# Minibinder design against a PemK/MazF family toxin

The target was a PemK/MazF family toxin from a type II toxin-antitoxin system of a Solirubrobacterales bacterium.

Target sequence: MIHRGGVYEAELPGAGPHPVVVLTREEAIPVLNSVTIALVTSTRRGHPAEVRLSGEQLDLHDESVINCDDLATVPKRLLGRSRGYLSVGELANLDRALRIALDLG

Starting minibinder, 89 residues: SEITLEELEEALLEIVADSENREEDRSYIRAFIRQIRFLIKMKRRGKKSEEEALEYAFKQFKDLAKFIEMDEEQVGKLKEAVKDLIKNQ

Modelled complex:
């Protein structure tokens, strides 16, 4: 089952499996064919729309971040293996980073 | 008596039932409950010691307390419930 704040491998066109974080509001996920995701990258730029992740729990590279300036809406069928879920603190940081990235106050 | 993870979730949801930010608060509660379930699983599999699981669980509870408003009695009661869940599962 797909959850907001869940981390999954996604089969991205032309790139192969990449870790992503699901952003779509929880109650909409079961009734939509697609979900909005943010890419997880191992290249940290240090800007305020990045969220640092704990690599150990999520089976990710130590320097992994969520890049909230790099969003996409993808079919749910492209989401594969779950890597786990964001912690409370990471989810709160994600919400802040999304507001910055989208200029929502 | 023993408290279930579902009963802990219900207690937390009741605290935020009238919050002006209840959808955001519910989102943080869900994240917290998932983390506790993960820690119980890791302890049961021998991947984390009880001490490690408790340390992480209390850190998650401390982070949650930054975002939902709880009085001192609620904090004490719910922290003890978290401890019991980790130790008894």
């Amino acid at each position: 089952m797909i959850h907001r704040g869940g981390v999954y491998e996604a089969e991205l066109p032309g790139a192969g499996p990449h870790p992503v974080v699901v952003l779509t509001r929880e109650e909409a996920i079961p009734v939509l064919n697609s979900v909005t995701i943010a890419l997880v990258t191992s290249t940290r730029r240090g800007h305020p729309a990045e969220v640092r992740l704990s690599g150990e729990q999520l089976d990710l590279h130590d320097e992994s971040v969520i890049n909230c300036d790099d969003l996409a809406t993808v079919p749910k069928r492209l989401l594969g293996r779950s890597r786990g879920y964001l912690s409370v603190g990471e989810l709160a940081n994600l919400d802040r980073a999304l507001r910055i990235a989208l200029d929502l106050g | 008596s023993e408290i279930t993870l579902e009963e802990l979730e219900e207690a937390l949801l009741e605290i935020v039932a009238d919050s002006e930010n209840r959808e955001e608060d519910r989102s943080y509660i869900r994240a917290f409950i998932r983390q506790i379930r993960f820690l119980i699983k890791m302890k049961r599999r021998g991947k984390k010691s009880e001490e490690e699981a408790l340390e992480y669980a209390f850190k998650q509870f401390k982070d949650l307390a930054k975002f939902i408003e709880m009085d001192e009695e609620q904090v004490g009661k719910l922290k003890e419930a978290v401890k019991d869940l980790i130790k008894n599962q």

The site on the target combined a nonpolar helical patch (V88, L91, A92), the strand residue Y85 and loop residues including H3, Q57 and S87. It also carried charged helical residues: E26, E27, D95 and R99. The binder faced it with helices 2 and 3.

All structures and binding changes here came from computational assessment of predicted interfaces, not from measurement. Each mutant was made from the incumbent, the best design up to that point, and every mutation was in the binder.

## 1. F32I

F32I was a large regression from the starting design in predicted binding. On binder helix 2, F32 had rested against target V88, and with isoleucine there the binder could not be placed reliably. A smaller, β-branched side chain may have failed to fill the space of the flat ring.

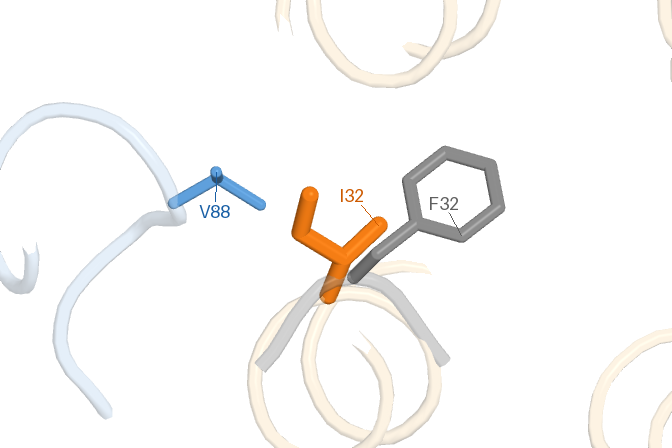
F32I laid onto the earlier design's pose, with the old side chain gray, the new one orange and target V88 blue. Dashes in these pictures mark polar contacts in a single prediction; the text counts only contacts that most of the models share.

## 2. Q60E

When Q60E was applied, binding was predicted to strengthen, and this mutant became the incumbent. On binder helix 3, E60 kept the glutamine's hydrogen bond to the backbone of target V88 and added packing against target S87. A carboxylate accepts hydrogen bonds well from backbone NH groups, which may explain the gain. Elsewhere, binder Y28 reached target V88, binder F32 eased away from it, and binder Y56 lost its hydrogen bond to target Q57.

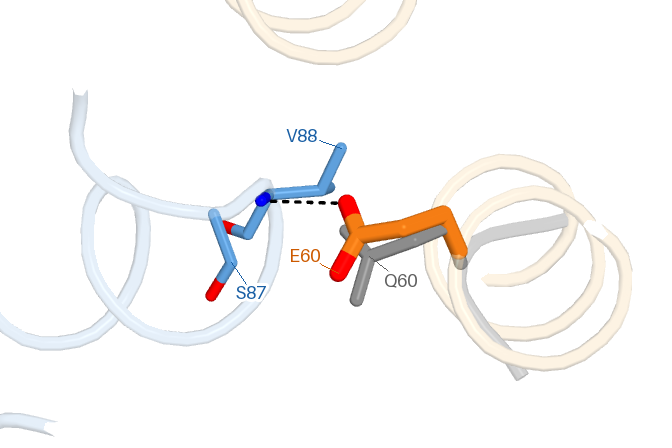
Q60E beside target S87 and V88.

## 3. R34F

Relative to the incumbent, R34F seemed to leave modelled complex formation about unchanged, and it was not kept. On binder helix 2, R34 had a hydrogen bond to target H3, a salt bridge with target E26 and packing against H3 and Y85. Phenylalanine kept only the Y85 contact, while binder R30 came to lie against H3. Nonpolar packing may have offset the lost polar interactions.

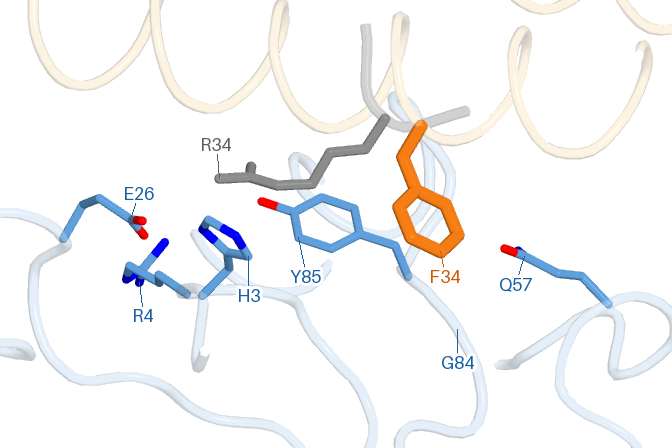
R34F among target H3, R4, E26, Q57, G84 and Y85.

## 4. R34K

R34K was a predicted regression from the incumbent. Lysine preserved the positive charge and still lay against target Y85, but it lost the interactions with target H3 and E26. Charge alone apparently could not replace arginine's longer reach and broad guanidinium group, and lysine offered less nonpolar surface in exchange than phenylalanine had.

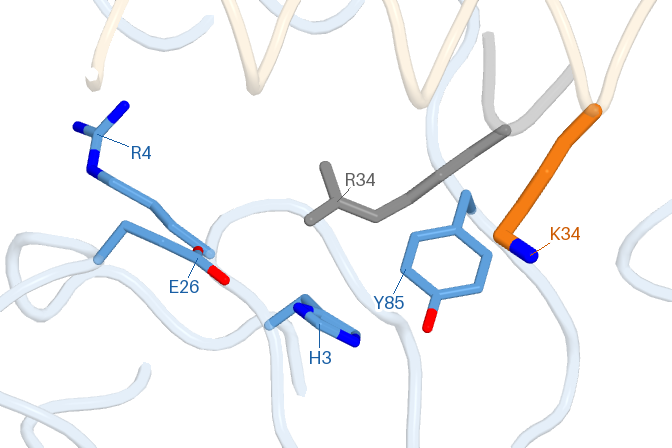
R34K with target H3, R4, E26 and Y85.

## 5. S27E

With S27E, binding was predicted to weaken sharply. The small serine on binder helix 2 had only grazed target L91, and the glutamate mutant had no dependable binding arrangement. A longer, charged side chain was probably hard to accommodate beside that leucine, although no reliable contacts were available to confirm this.

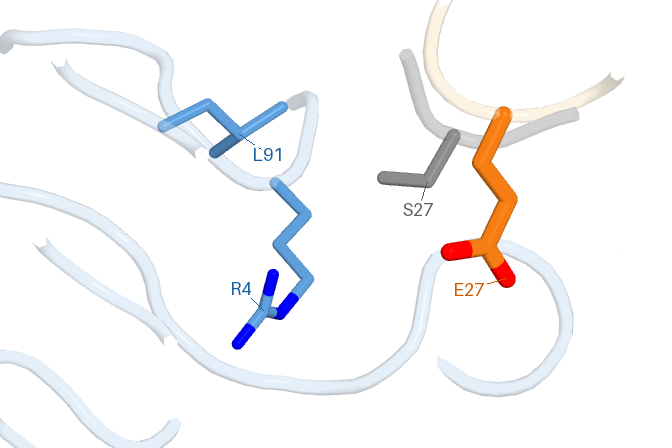
S27E near target R4 and L91.

## 6. R30K

Compared with the incumbent, R30K appeared to strongly disfavor complex formation in the model. R30, on binder helix 2, had lain against target E26, whereas lysine found no lasting partner. Binder Y28 also lost its hydrogen bond to target D95, and binder D63 its contact with target V88, though binder F38 picked up target G84. These scattered changes suggested that the arginine helped seat the binder as a whole.

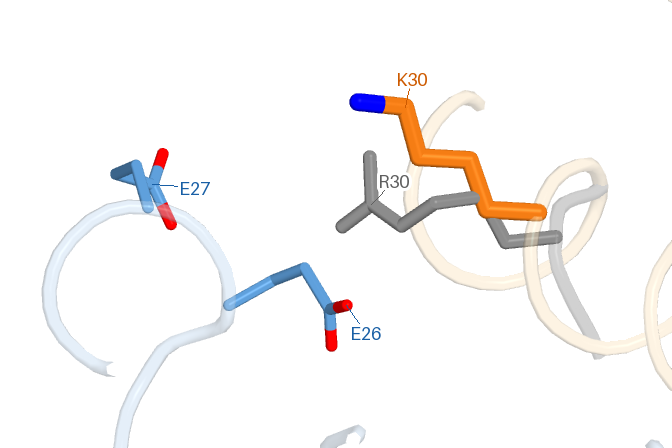
R30K beside target E26 and E27.

## 7. E23Y

E23Y brought essentially no change in predicted binding, so the incumbent stayed. E23, on binder helix 2, had been close to the similarly charged target E27. Tyrosine removed that pairing and leaned on E27, and binder F32 regained its packing with target V88. The repulsion may have cost little, as is common when water screens charges.

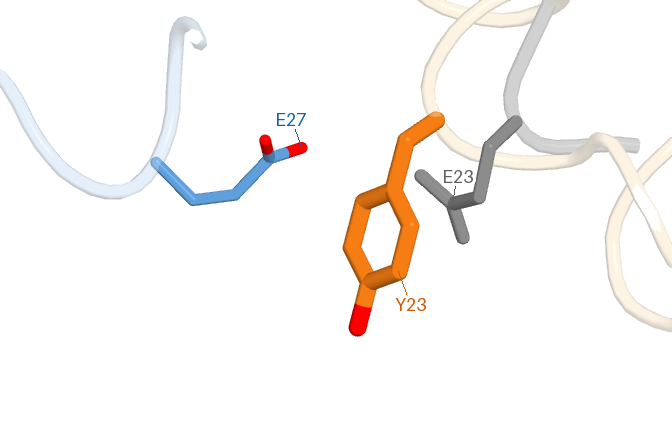
E23Y next to target E27.

## 8. R34M

When R34M was applied, binding was expected to persist at about the same strength. Methionine touched target Y85 but gave up the arginine's interactions with target H3 and E26. Lysine had shown the same contacts and fared worse, suggesting that an uncharged, nonpolar side chain made better use of the Y85 surface.

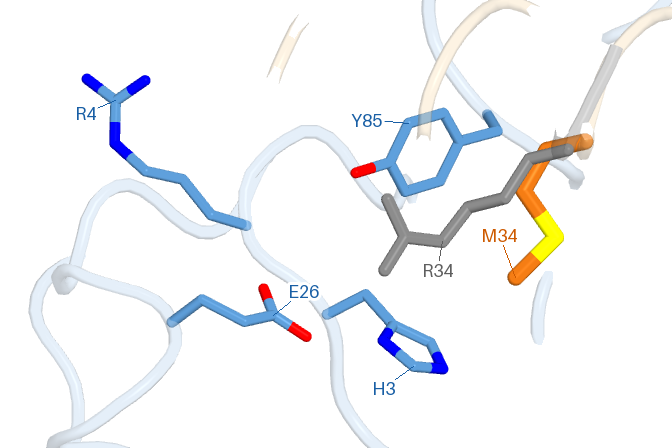
R34M with target H3, R4, E26 and Y85.

## 9. F32Y

Relative to the incumbent, F32Y was predicted to disfavor complex formation heavily. Binder F32 only brushed target V88 at this stage, yet adding a hydroxyl left the binder's placement uncertain. So slight a contact did not explain the loss. Together with F32I, the result suggested a snug, nonpolar space, perhaps one that supported the binder's own helix packing.

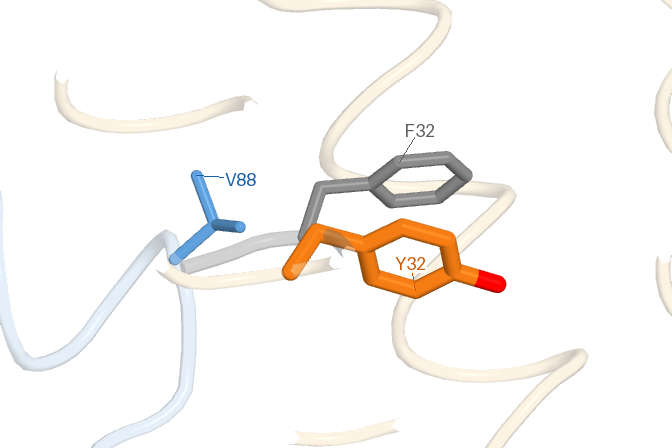
F32Y near target V88.

## 10. Y28R

Y28R was a step back from the incumbent in computed binding. On binder helix 2, Y28 had covered target V88, L91 and A92 while hydrogen bonding to target D95. Arginine could in principle have paired with D95, but it made only a glancing contact with V88. The patch seemed better served by a ring with a polar tip.

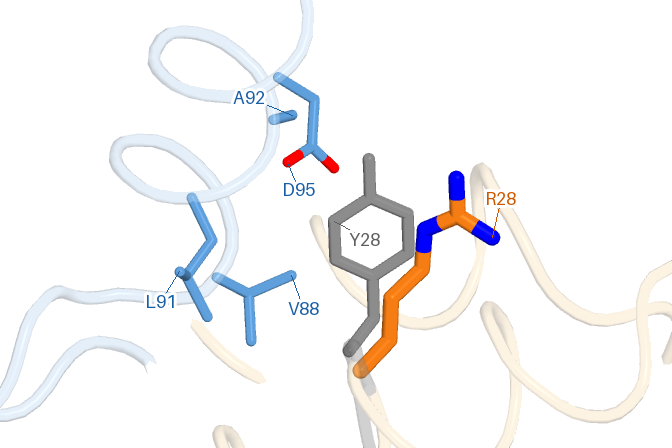
Y28R facing target V88, L91, A92 and D95.

## 11. L64I

With L64I, binding was predicted to weaken. On binder helix 3, isoleucine pressed against target V88, which leucine had hardly reached. However, binder D63 lost its packing with V88, binder Q35 lost its packing with target S87, and binder F38 moved from target Q57 to G84 and Y85. The closer local contact may have come at the expense of the surrounding fit.

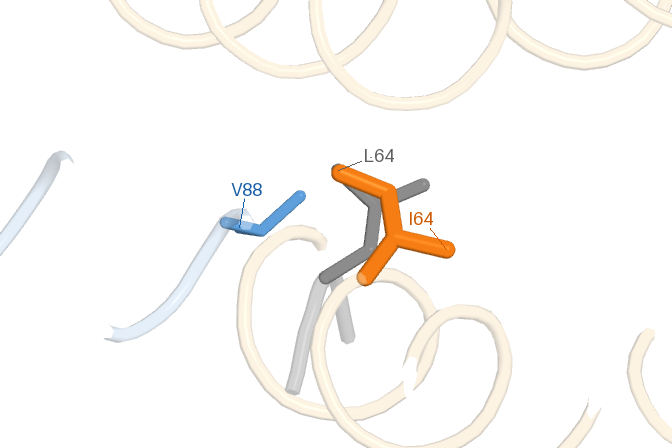
L64I beside target V88.

## 12. F38Y

Relative to the incumbent, F38Y seemed to favor modelled complex formation, and it was carried forward with Q60E. On binder helix 2, tyrosine lay against target Q57 just as phenylalanine had, while binder Y28 lost its packing with target V88. The contacts did not explain the gain, though a hydroxyl may have suited this polar loop.

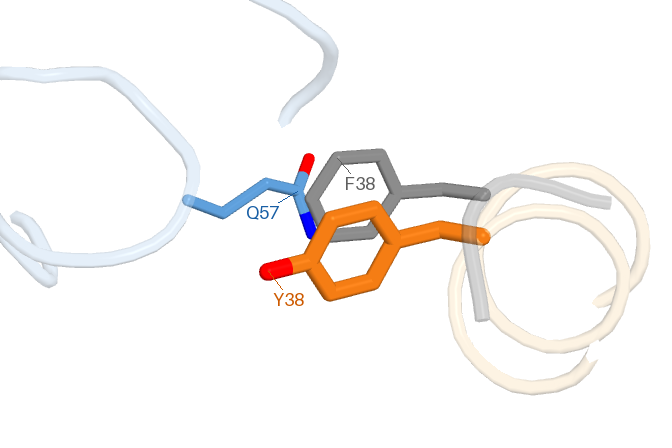
F38Y next to target Q57.

## 13. R34F with Q60E and F38Y

R34F was a predicted improvement on this incumbent and was kept. Binder F34 lay against both H3 and Y85 of the target. The hydrogen bond to H3 was lost, but binder R30 took over the salt bridge with target E26.

In mutant 3, the same mutation had been about neutral, with neither the ring's H3 contact nor the replacement salt bridge. The backgrounds differed only by F38Y, so the value of F34 apparently depended on its neighbor one helical turn away.

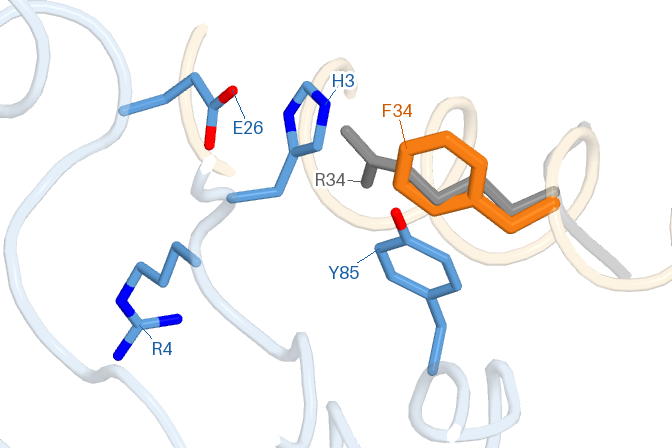
R34F with target H3, R4, E26 and Y85.

## 14. S27N

When S27N was applied, binding was predicted to strengthen, and the mutation joined the incumbent. Where serine had skimmed target L91, asparagine lightly touched target R4, E26, Y85 and L91. None of these contacts was firm enough to establish a cause. A modestly larger, neutral amide may have filled a gap that could not accept glutamate's length or charge.

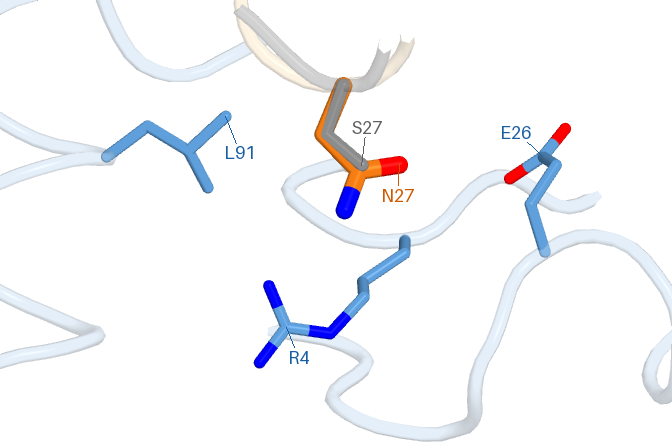
S27N near target R4, E26 and L91.

## 15. F67D

Compared with the incumbent, F67D appeared to disfavor the predicted complex. On binder helix 3, F67 had sat against target V88 and A92, and aspartate scarcely reached either. Replacing the ring with a short, charged group probably left this nonpolar surface less well covered.

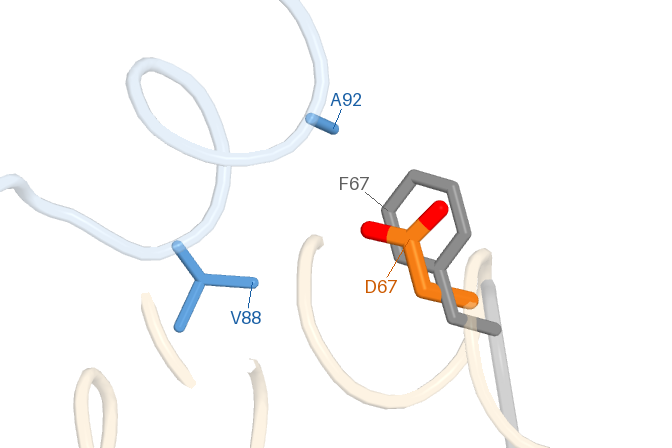
F67D facing target V88 and A92.

## 16. Y38I

Y38I was a large regression from the incumbent in predicted binding. Isoleucine kept only a faint contact with target Q57, where tyrosine had packed, and binder Q35 lost its hydrogen bond to the same residue. Since both phenylalanine and tyrosine had supported that bond, an aromatic face may have helped hold Q57 in position.

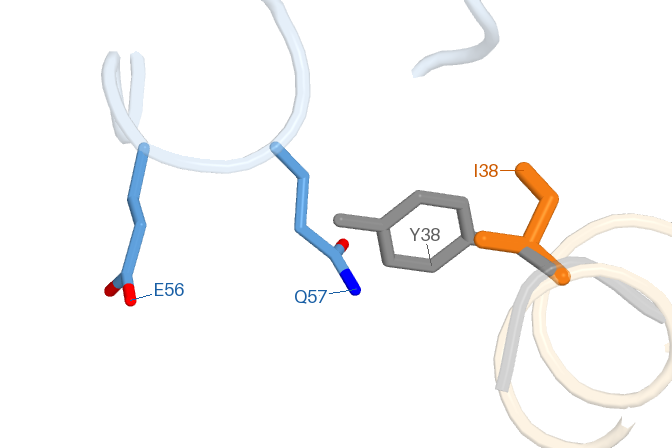
Y38I beside target E56 and Q57.

## The final design

The best design was mutant 14, carrying S27N, R34F, F38Y and Q60E. It was predicted to bind far better than the starting design, and its interface was modelled with confidence.

Final sequence: SEITLEELEEALLEIVADSENREEDRNYIRAFIFQIRYLIKMKRRGKKSEEEALEYAFKEFKDLAKFIEMDEEQVGKLKEAVKDLIKNQ

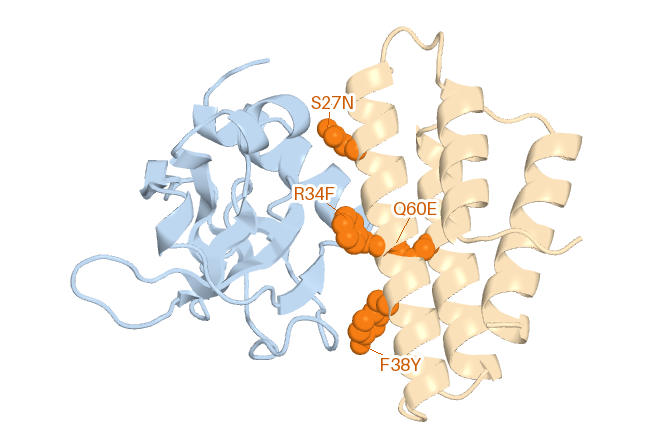
The whole final complex, with the target pale blue, the binder pale orange and the side chains that differ from the start as orange spheres.

## What this target wants from a binder

The predictions favored aromatic side chains across the site. Binder Y28 and F67 covered the target's V88, L91 and A92 patch, with Y28 also hydrogen bonding to target D95. Binder position 38 did best with a ring against target Q57, preferably tyrosine. With that tyrosine present, phenylalanine was preferred to arginine at binder position 34, against target H3 and Y85.

The favored polar residues were binder R30 against target E26, binder E60 at the backbone of target V88, and a neutral asparagine at binder position 27. The final interface also had hydrogen bonds from binder Q35 to target Q57 and the Y85 and L86 backbone, and salt bridges from binder E24 and K48 to target R99 and E56, respectively. Those binder positions were never mutated, so their importance remained untested.

In the binder, the predictions argued against glutamate at 27, lysine at 30 or 34, and the nonaromatic replacements tried at 28, 38 and 67. They also favored keeping F32 and L64, where even conservative mutations lowered predicted binding although the original side chains had little contact with the target.